The target was ferrous iron transport protein A from Bacteroidota.

Target sequence: MRHSKKIQLMNLSELEIGESGTITAFTDQHMSIKLMEMGCLPGEEVRLDQIAPLGDPIAITVSGYKLSLRKTEAATILLKSN

Starting binder sequence: DAERGKRLLERLFGEAGFEALRAAEIAEHIWEVVVRLPSGPQTHRFNAATDDEIREKAEAIVWSIRQ

In silico complex, binder last:
């Protein structure tokens, strides 16, 4: 077994368009306050919807809302695979 | 301020041909805009601390809606 298809831990910026994951934790305490205010809460499912032409920002769906995040913000959100 | 950002969002979406049913700062630097679409209202949220960042996010949202 080399590149296990078992994803141990990934962040939101690593999703491909159409992929989903469940929020487990945050790597940046200050950013997590902003993210949670937008609806990014542990246990919520998030889906990557679109990537803007310049690669930033990205559009995601969480908690019934669409969020526009920079990849640097998305990278602080840790996911587990669904 | 919240009122200036609200008016800016309403103007930016209107100029792009969309009706913003709601635009508000729902927490410090966290904005919400609800846009009327043929499929029904669509809610968008983003973090923006300045008018330039608000404009940047509004443009990205408009692009996203047009896809």
């Amino acid at each position: 077994m080399r590149h296990s298809k078992k994803i141990q831990l990934m962040n939101l910026s690593e999703l491909e368009i159409g992929e989903s994951g469940t929020i487990t934790a945050f790597t940046d305490q200050h950013m997590s306050i902003k993210l949670m205010e937008m609806g990014c809460l542990p246990g919520e499912e998030v889906r990557l919807d679109q990537i803007a032409p310049l690669g930033d920002p990205i559009a995601i769906t969480v908690s019934g809302y669409k969020l526009s995040l920079r990849k640097t913000e998305a990278a602080t959100i840790l996911l587990k695979s669904n | 301020d919240a009122e200036r950002g609200k008016r800016l969002l309403e103007r930016l979406f209107g100029e792009a041909g969309f009706e913003a049913l709601r635009a508000a700062e729902i927490a410090e630097h966290i904005w919400e805009v609800v846009v009327r679409l043929p499929s029904g209202p669509q809610t968008h949220r983003f973090n923006a601390a300045t008018d330039d960042e608000i404009r940047e996010k509004a443009e990205a949202i408009v692009w996203s809606i047009r896809q």

All structures were modeled rather than measured, so every effect on binding should be read as a prediction.

## Round 1: T43I+W63R

On the binder's third strand, T43 lay against target Y65 and formed a backbone hydrogen bond with K66. On its second helix, W63 covered target Q50, I51, A52 and P53. The T43I+W63R variant was predicted to bind far less avidly than the starting design, which remained the baseline. No reliable complex emerged. Losing the broad tryptophan contact was a plausible cause, although neither swap was tested alone.

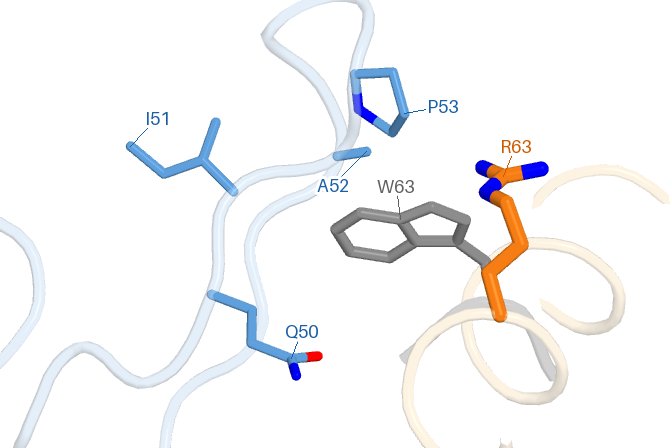
Binder swap W63R beside target Q50, I51, A52 and P53, with the old side chain gray, the new one orange and target residues blue. In every panel, a dashed line is a polar contact in that particular model; the text follows the consensus of the predictions, so the two can differ.

## Round 2: H29E+E53Y

Binder loop residue H29 grazed target K34, and E53 on the binder's second helix grazed target R70. Relative to the baseline, H29E+E53Y was predicted to bind worse, and it was dropped. E29 formed a salt bridge with target K34, while binder Y53 stayed marginal. These contacts did not explain the decline.

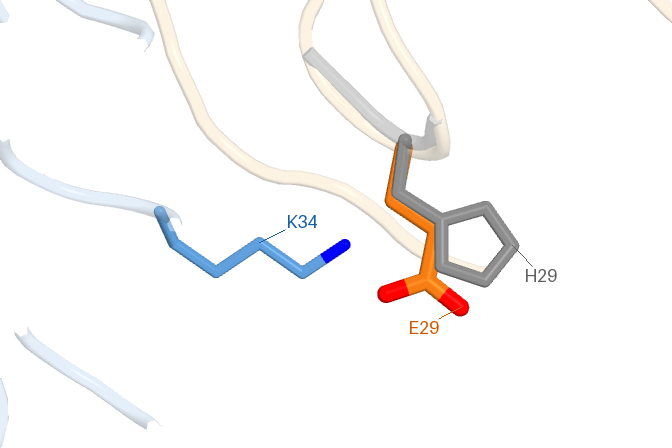
Binder swap H29E beside target K34.

## Round 3: E32L+R45L+A60M

R45, on the binder's third strand, packed against target M38, Y65 and L67, hydrogen-bonded to Y65 and the M38 backbone, and paired backbones with K66 and S68. Binder E32, on the second strand, had no stable partner, and helical A60 touched target P57. Modeling indicated that E32L+R45L+A60M greatly weakened the interface, so the baseline stood. The variant could not be placed with confidence, perhaps partly because leucine cannot reproduce arginine's side-chain hydrogen bonds.

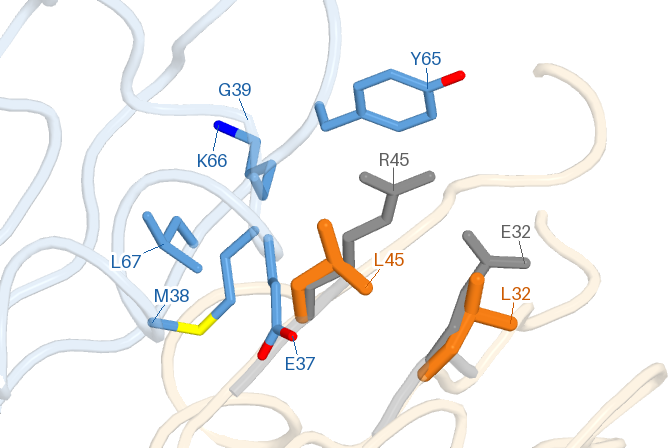
Binder swaps R45L and E32L, with target M38, Y65, K66 and L67.

## Round 4: F46S+S64M

Binder strand residue F46 brushed target M38 and S68, and the binder's helical S64 hydrogen-bonded to target Q50. In predicted binding, F46S+S64M made the binder far inferior to the baseline and was discarded. M64 kept the backbone hydrogen bond and packed against target Q50, P57, I58 and A59, while binder S46 remained peripheral. The contacts offered no clear cause, though the phenylalanine may have supported the binder's own fold.

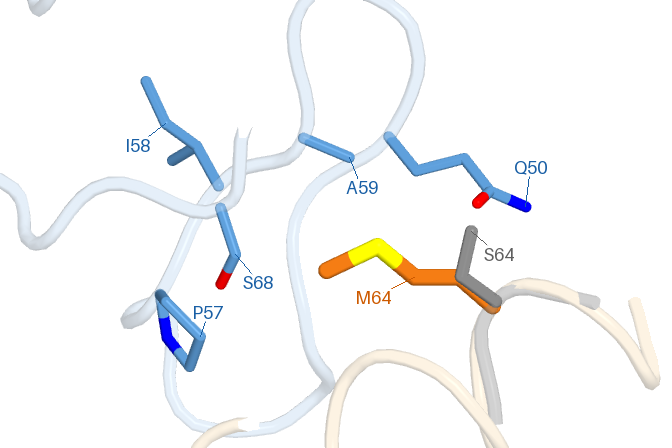
Binder swap S64M beside target Q50, P57, I58 and A59.

## Round 5: E28R+F46I+K57R

Binder loop residue E28 made a backbone hydrogen bond to target K34, and binder F46 lay at the interface's margin. The binder's helical K57 bonded to the target's S68 backbone, near the like-charged R70. The E28R+F46I+K57R variant was predicted to bind less avidly than the baseline and was not kept. R57 retained the lysine's contacts and added a salt bridge with target E73, and binder I46 stayed marginal. However, binder R28 disengaged and R45 lost its bond to the target's M38 backbone, which may have outweighed the gain.

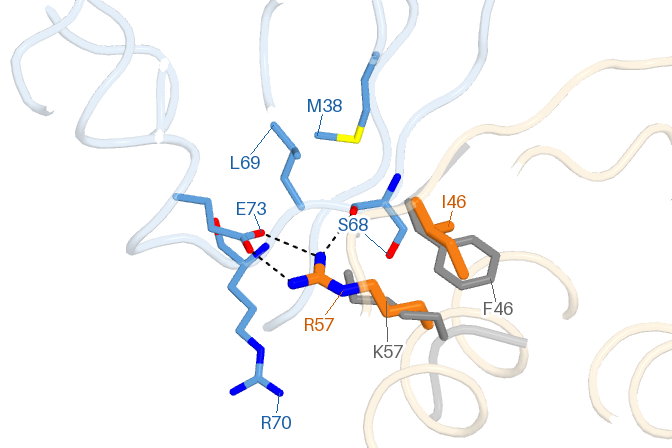
Binder swaps K57R and F46I, with target M38, S68, R70 and E73.

## Round 6: R45T+W63M

These swaps replaced the binder arginine that spanned target M38, Y65 and L67 and the tryptophan that covered target Q50 through P53. Relative to the baseline, R45T+W63M was expected to bind far worse, and it was rejected. No dependable binding arrangement was found. Threonine presumably lacked arginine's reach, and methionine tryptophan's flat surface, but their effects could not be separated.

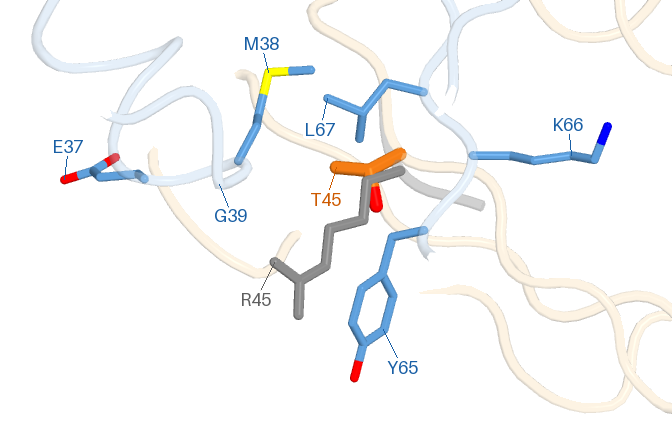
Binder swap R45T near target M38, Y65, K66 and L67.

## Round 7: R45I+N47L+S64E

Binder R45, with its network around target M38 and Y65, was changed along with its strand neighbor N47, which touched target M38 and hydrogen-bonded to E73. Binder S64 had bonded to target Q50. According to the model, R45I+N47L+S64E severely weakened the interface, and the baseline was retained.

I45 preserved the packing and backbone pairing, and L47 leaned on target K34 and M38, but both positions lost their side-chain hydrogen bonds. Binder E64 traded its hydrogen bonds to target Q50 for packing and a salt bridge with K66, while approaching the like-charged D49. Contact with target E37 shifted from binder A27 to I30. Nonpolar packing apparently could not replace the lost polar bonds.

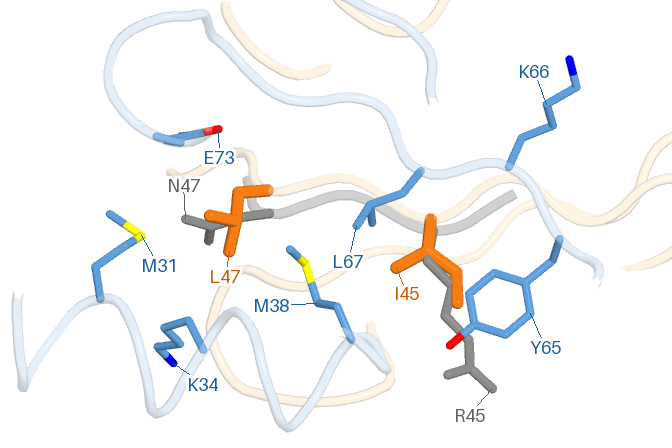
Binder swaps R45I and N47L, with target K34, M38, Y65, L67 and E73.

## Round 8: A27N+R45L+F46T

A27, on the binder's first strand, rested on target E37. Binder R45 engaged target M38 and Y65 through S68, a surface that binder F46 only skimmed. In terms of predicted binding, A27N+R45L+F46T left the binder far inferior to the baseline, and it was set aside. Its position on the target was uncertain. This again suggested a need for R45, although the accompanying swaps could have contributed.

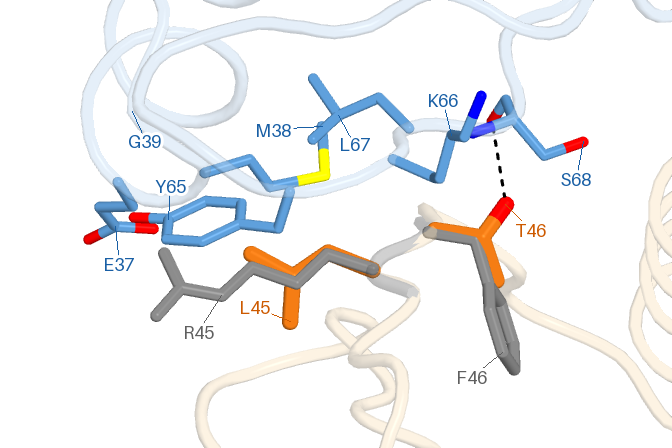
Binder swaps R45L and F46T, with target M38, Y65, L67 and S68.

## Round 9: H29N+K57I+W63R

Binder H29 lightly touched target K34, binder K57 bonded to the target's S68 backbone, and binder W63 lay over target Q50 through P53. The H29N+K57I+W63R variant was expected to bind less avidly than the baseline and was not carried forward. In the binder, N29 stayed marginal, I57 lost the hydrogen bond, and R63 found no lasting partner. A new backbone hydrogen bond between binder N47 and target R70 seemingly did not offset these losses.

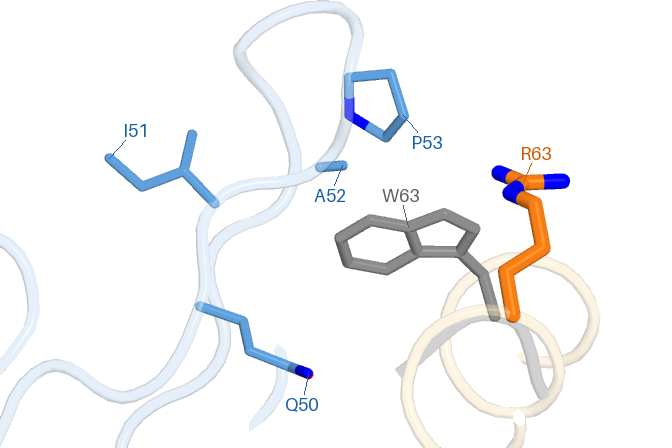
Binder swap W63R near target Q50, I51, A52 and P53.

## Round 10: H44F+W63E

H44, on the binder's third strand, lay against target K66, while binder W63 covered the target's Q50 to P53 stretch. Relative to the baseline, H44F+W63E was predicted to bind much worse, and it was dropped. Modeling gave no trustworthy complex. Glutamate was plausibly a poor match for that largely nonpolar patch, though a cost from H44F could not be excluded.

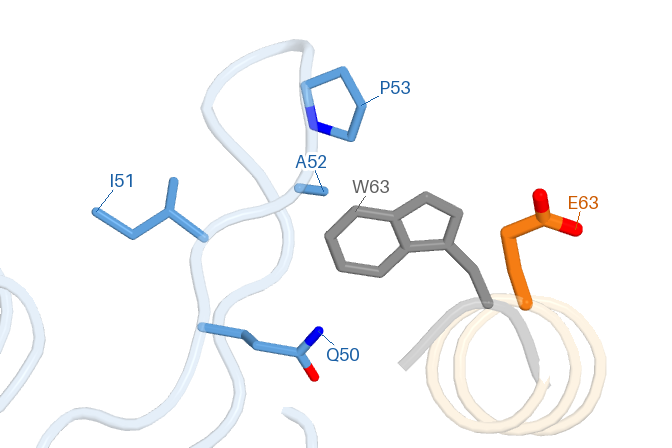
Binder swap W63E beside target Q50, I51, A52 and P53.

## Round 11: E28D+I30V+R45Q

Binder E28 made a backbone bond to target K34, and I30 on the binder's second strand packed against target K34 and M38. Binder R45 bridged target M38 and Y65. The model indicated that E28D+I30V+R45Q sharply weakened the interface, leaving the baseline unchanged. New contacts could not be assigned reliably. Each swap shortened a side chain, so the binder may have lost its reach to the target helix bearing K34 and M38.

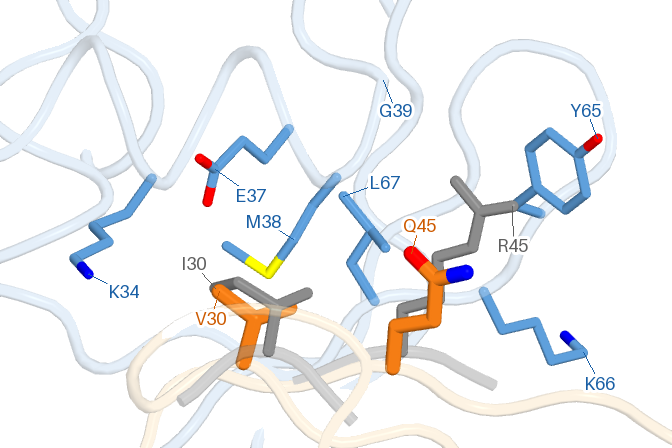
Binder swaps R45Q and I30V, with target K34, M38, Y65 and L67.

## Round 12: T43I+A60F+W63R

Binder T43 contacted target Y65 and K66. On the binder's second helix, A60 reached only target P57, beside the patch covered by binder W63. In predicted binding, T43I+A60F+W63R made the binder far superior to the baseline, and this variant became the new baseline.

F60 spread across target A52, P57, I58, A59 and S68. Binder I43 kept the threonine's contacts, and R63 only grazed target P53. Because this variant differed from that of round 1 solely by A60F, the phenylalanine accounted for the reversal. Its ring probably filled a mostly nonpolar hollow that alanine had left vacant, making the tryptophan dispensable.

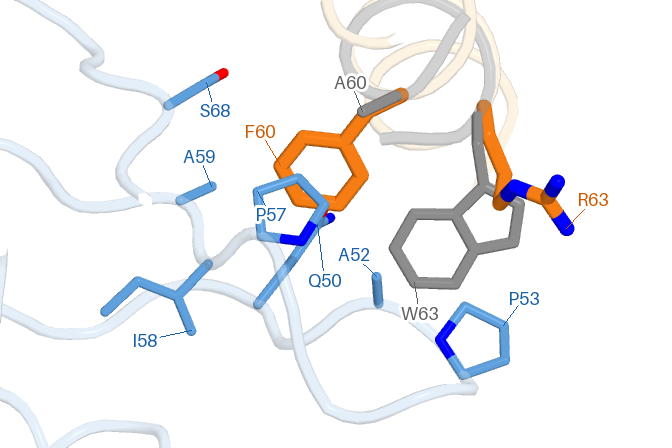
Binder swaps A60F and W63R, with target A52, P53, P57, I58, A59 and S68.

## Round 13: H29N+F60A+S64E

Binder F60 occupied the hollow around target P57, binder S64 bonded to target Q50, and binder H29 skimmed target K34. The H29N+F60A+S64E variant was expected to bind far less avidly than the baseline and was discarded. It had no well-defined position on the target. As in round 1, the helix carried neither F60 nor W63 and presumably lacked an anchor.

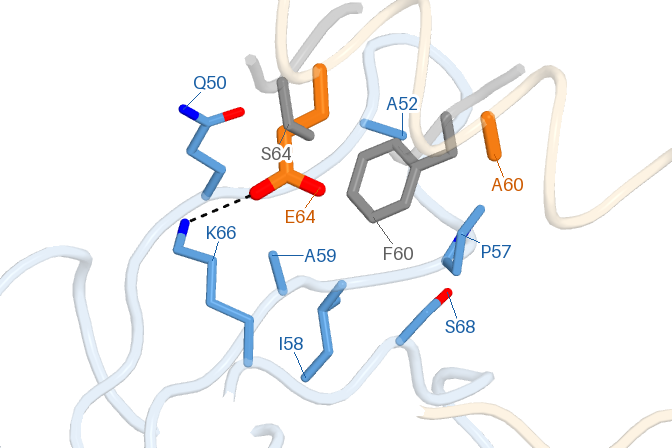
Binder swaps F60A and S64E, with target Q50, A52, P57, A59 and K66.

## Round 14: Q42R+F46I+E56R

On the binder's third strand, Q42 rested against target K66, and F46 made glancing contact with target M38 and S68. The binder's helical E56 formed a salt bridge with target R70. Relative to the baseline, Q42R+F46I+E56R was predicted to bind far worse, and it was rejected. No credible complex was obtained. The new arginines may have been repelled by target K66 and R70, and the loss of binder F46 may also have mattered.

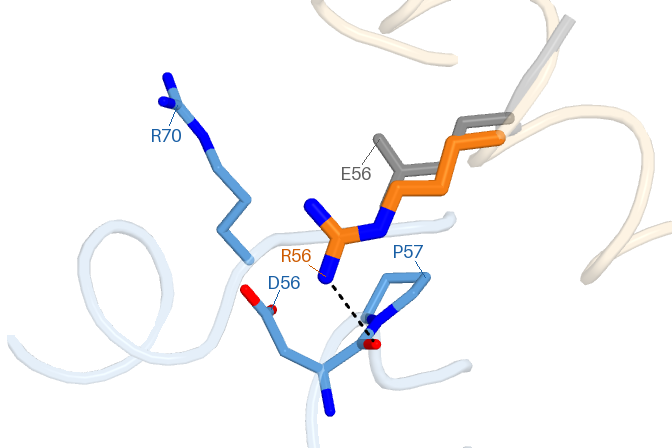
Binder swap E56R near target D56, P57 and R70.

## Round 15: Q42E+S64Q

Binder Q42 touched target K66, and binder S64 hydrogen-bonded to target Q50. Modeling indicated that Q42E+S64Q strengthened the interface, and both swaps entered the baseline. Q64 exchanged the hydrogen bonds for packing against target Q50 and A59. Nearby, binder F60 gained contact with target I51, and binder R63 settled against target P53. E42 still lay against target K66, without a salt bridge. Closer helix packing or better charge complementarity could have been responsible, but neither swap was isolated.

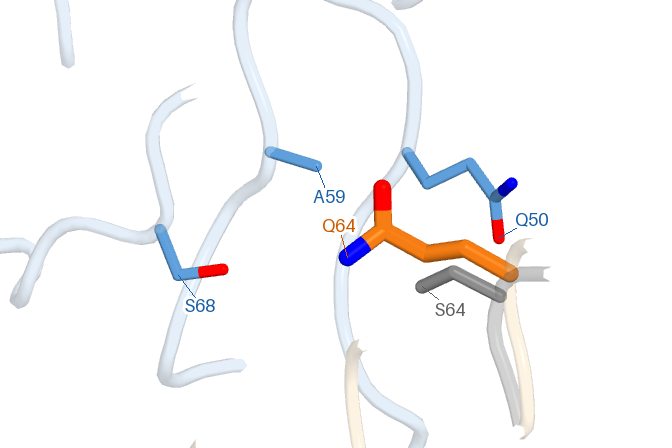
Binder swap S64Q beside target Q50, A59 and S68.

## Round 16: E32I+F60M

Binder E32 just reached target Y65, whereas binder F60 contacted target I51, A52, P57, I58, A59 and S68. In terms of expected binding, E32I+F60M made the binder far inferior to the baseline, and it was not kept. The model could not settle on a bound arrangement. Flexible methionine probably filled the hollow less well than a rigid ring, although E32I may have shared the cost.

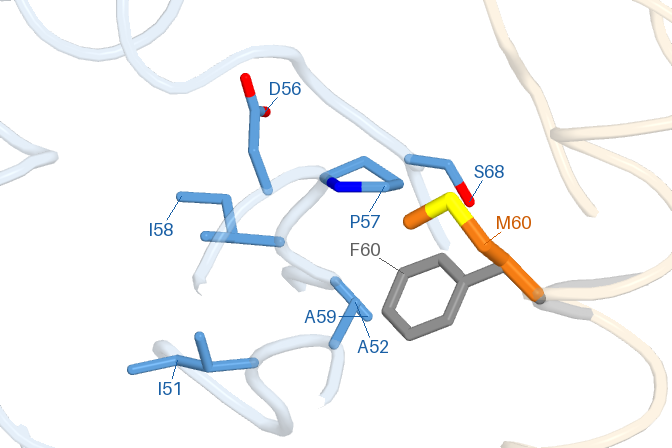
Binder swap F60M, overlaid on the baseline's pose, with target I51, A52, P57, I58, A59 and S68.

## Round 17: I30K+E42Y+R63M

Binder I30 lay against target K34 and M38, binder E42 against target K66, and binder R63 against target P53. The I30K+E42Y+R63M variant was predicted to bind far less avidly than the baseline and was dropped. Its placement was too uncertain to reveal contacts. One plausible cause was that I30K replaced a hydrophobic contact with a positive charge beside target K34.

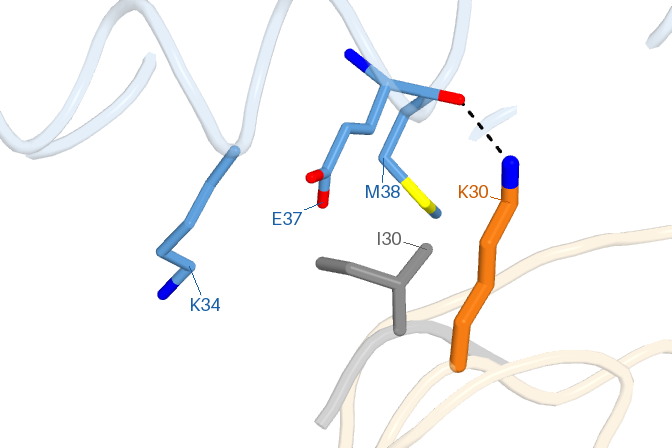
Binder swap I30K near target K34, E37 and M38.

## Final design and target preferences

The best design came from round 15. It carried Q42E+T43I+A60F+W63R+S64Q and was predicted to bind far better than the starting design, with a confidently modeled interface.

Final binder sequence: DAERGKRLLERLFGEAGFEALRAAEIAEHIWEVVVRLPSGPEIHRFNAATDDEIREKAEFIVRQIRQ

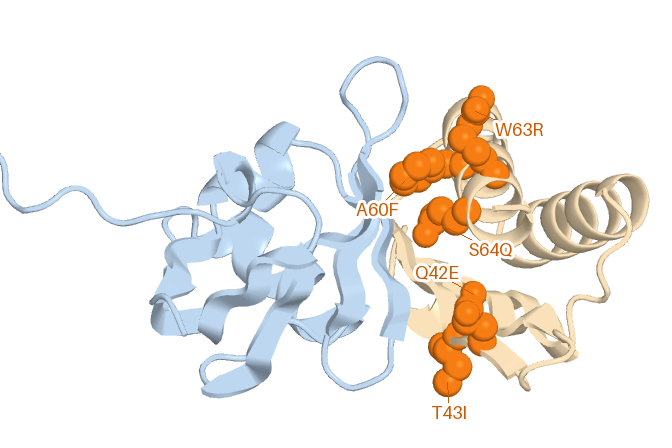
The final complex, with the target pale blue, the binder pale orange and side chains that differ from the start as orange spheres.

The predictions favored a binder strand that paired its backbone with target K66 and S68 through binder positions 43 and 45. Arginine suited position 45, combining packing with hydrogen bonds around target M38 and Y65. Every variant lacking it fared far worse, although each also carried other swaps. On the binder's helix, the clearest preference was for phenylalanine at position 60, against the target surface around A52, P57 and A59. With that ring present, arginine was tolerated at 63, and glutamine at 64 accompanied a further gain.

Around these anchors, the favored binder placed nonpolar I30 against target K34 and M38, polar N47 against target E73, and acidic E42 and E56 near target K66 and R70, respectively. The predictions disfavored variants with no aromatic residue at either binder position 60 or 63, with positive charges at 30, 42 or 56, or with F46 replaced, although that evidence came from combined swaps. Added salt bridges did not ensure better predicted binding, particularly when existing hydrogen bonds were lost.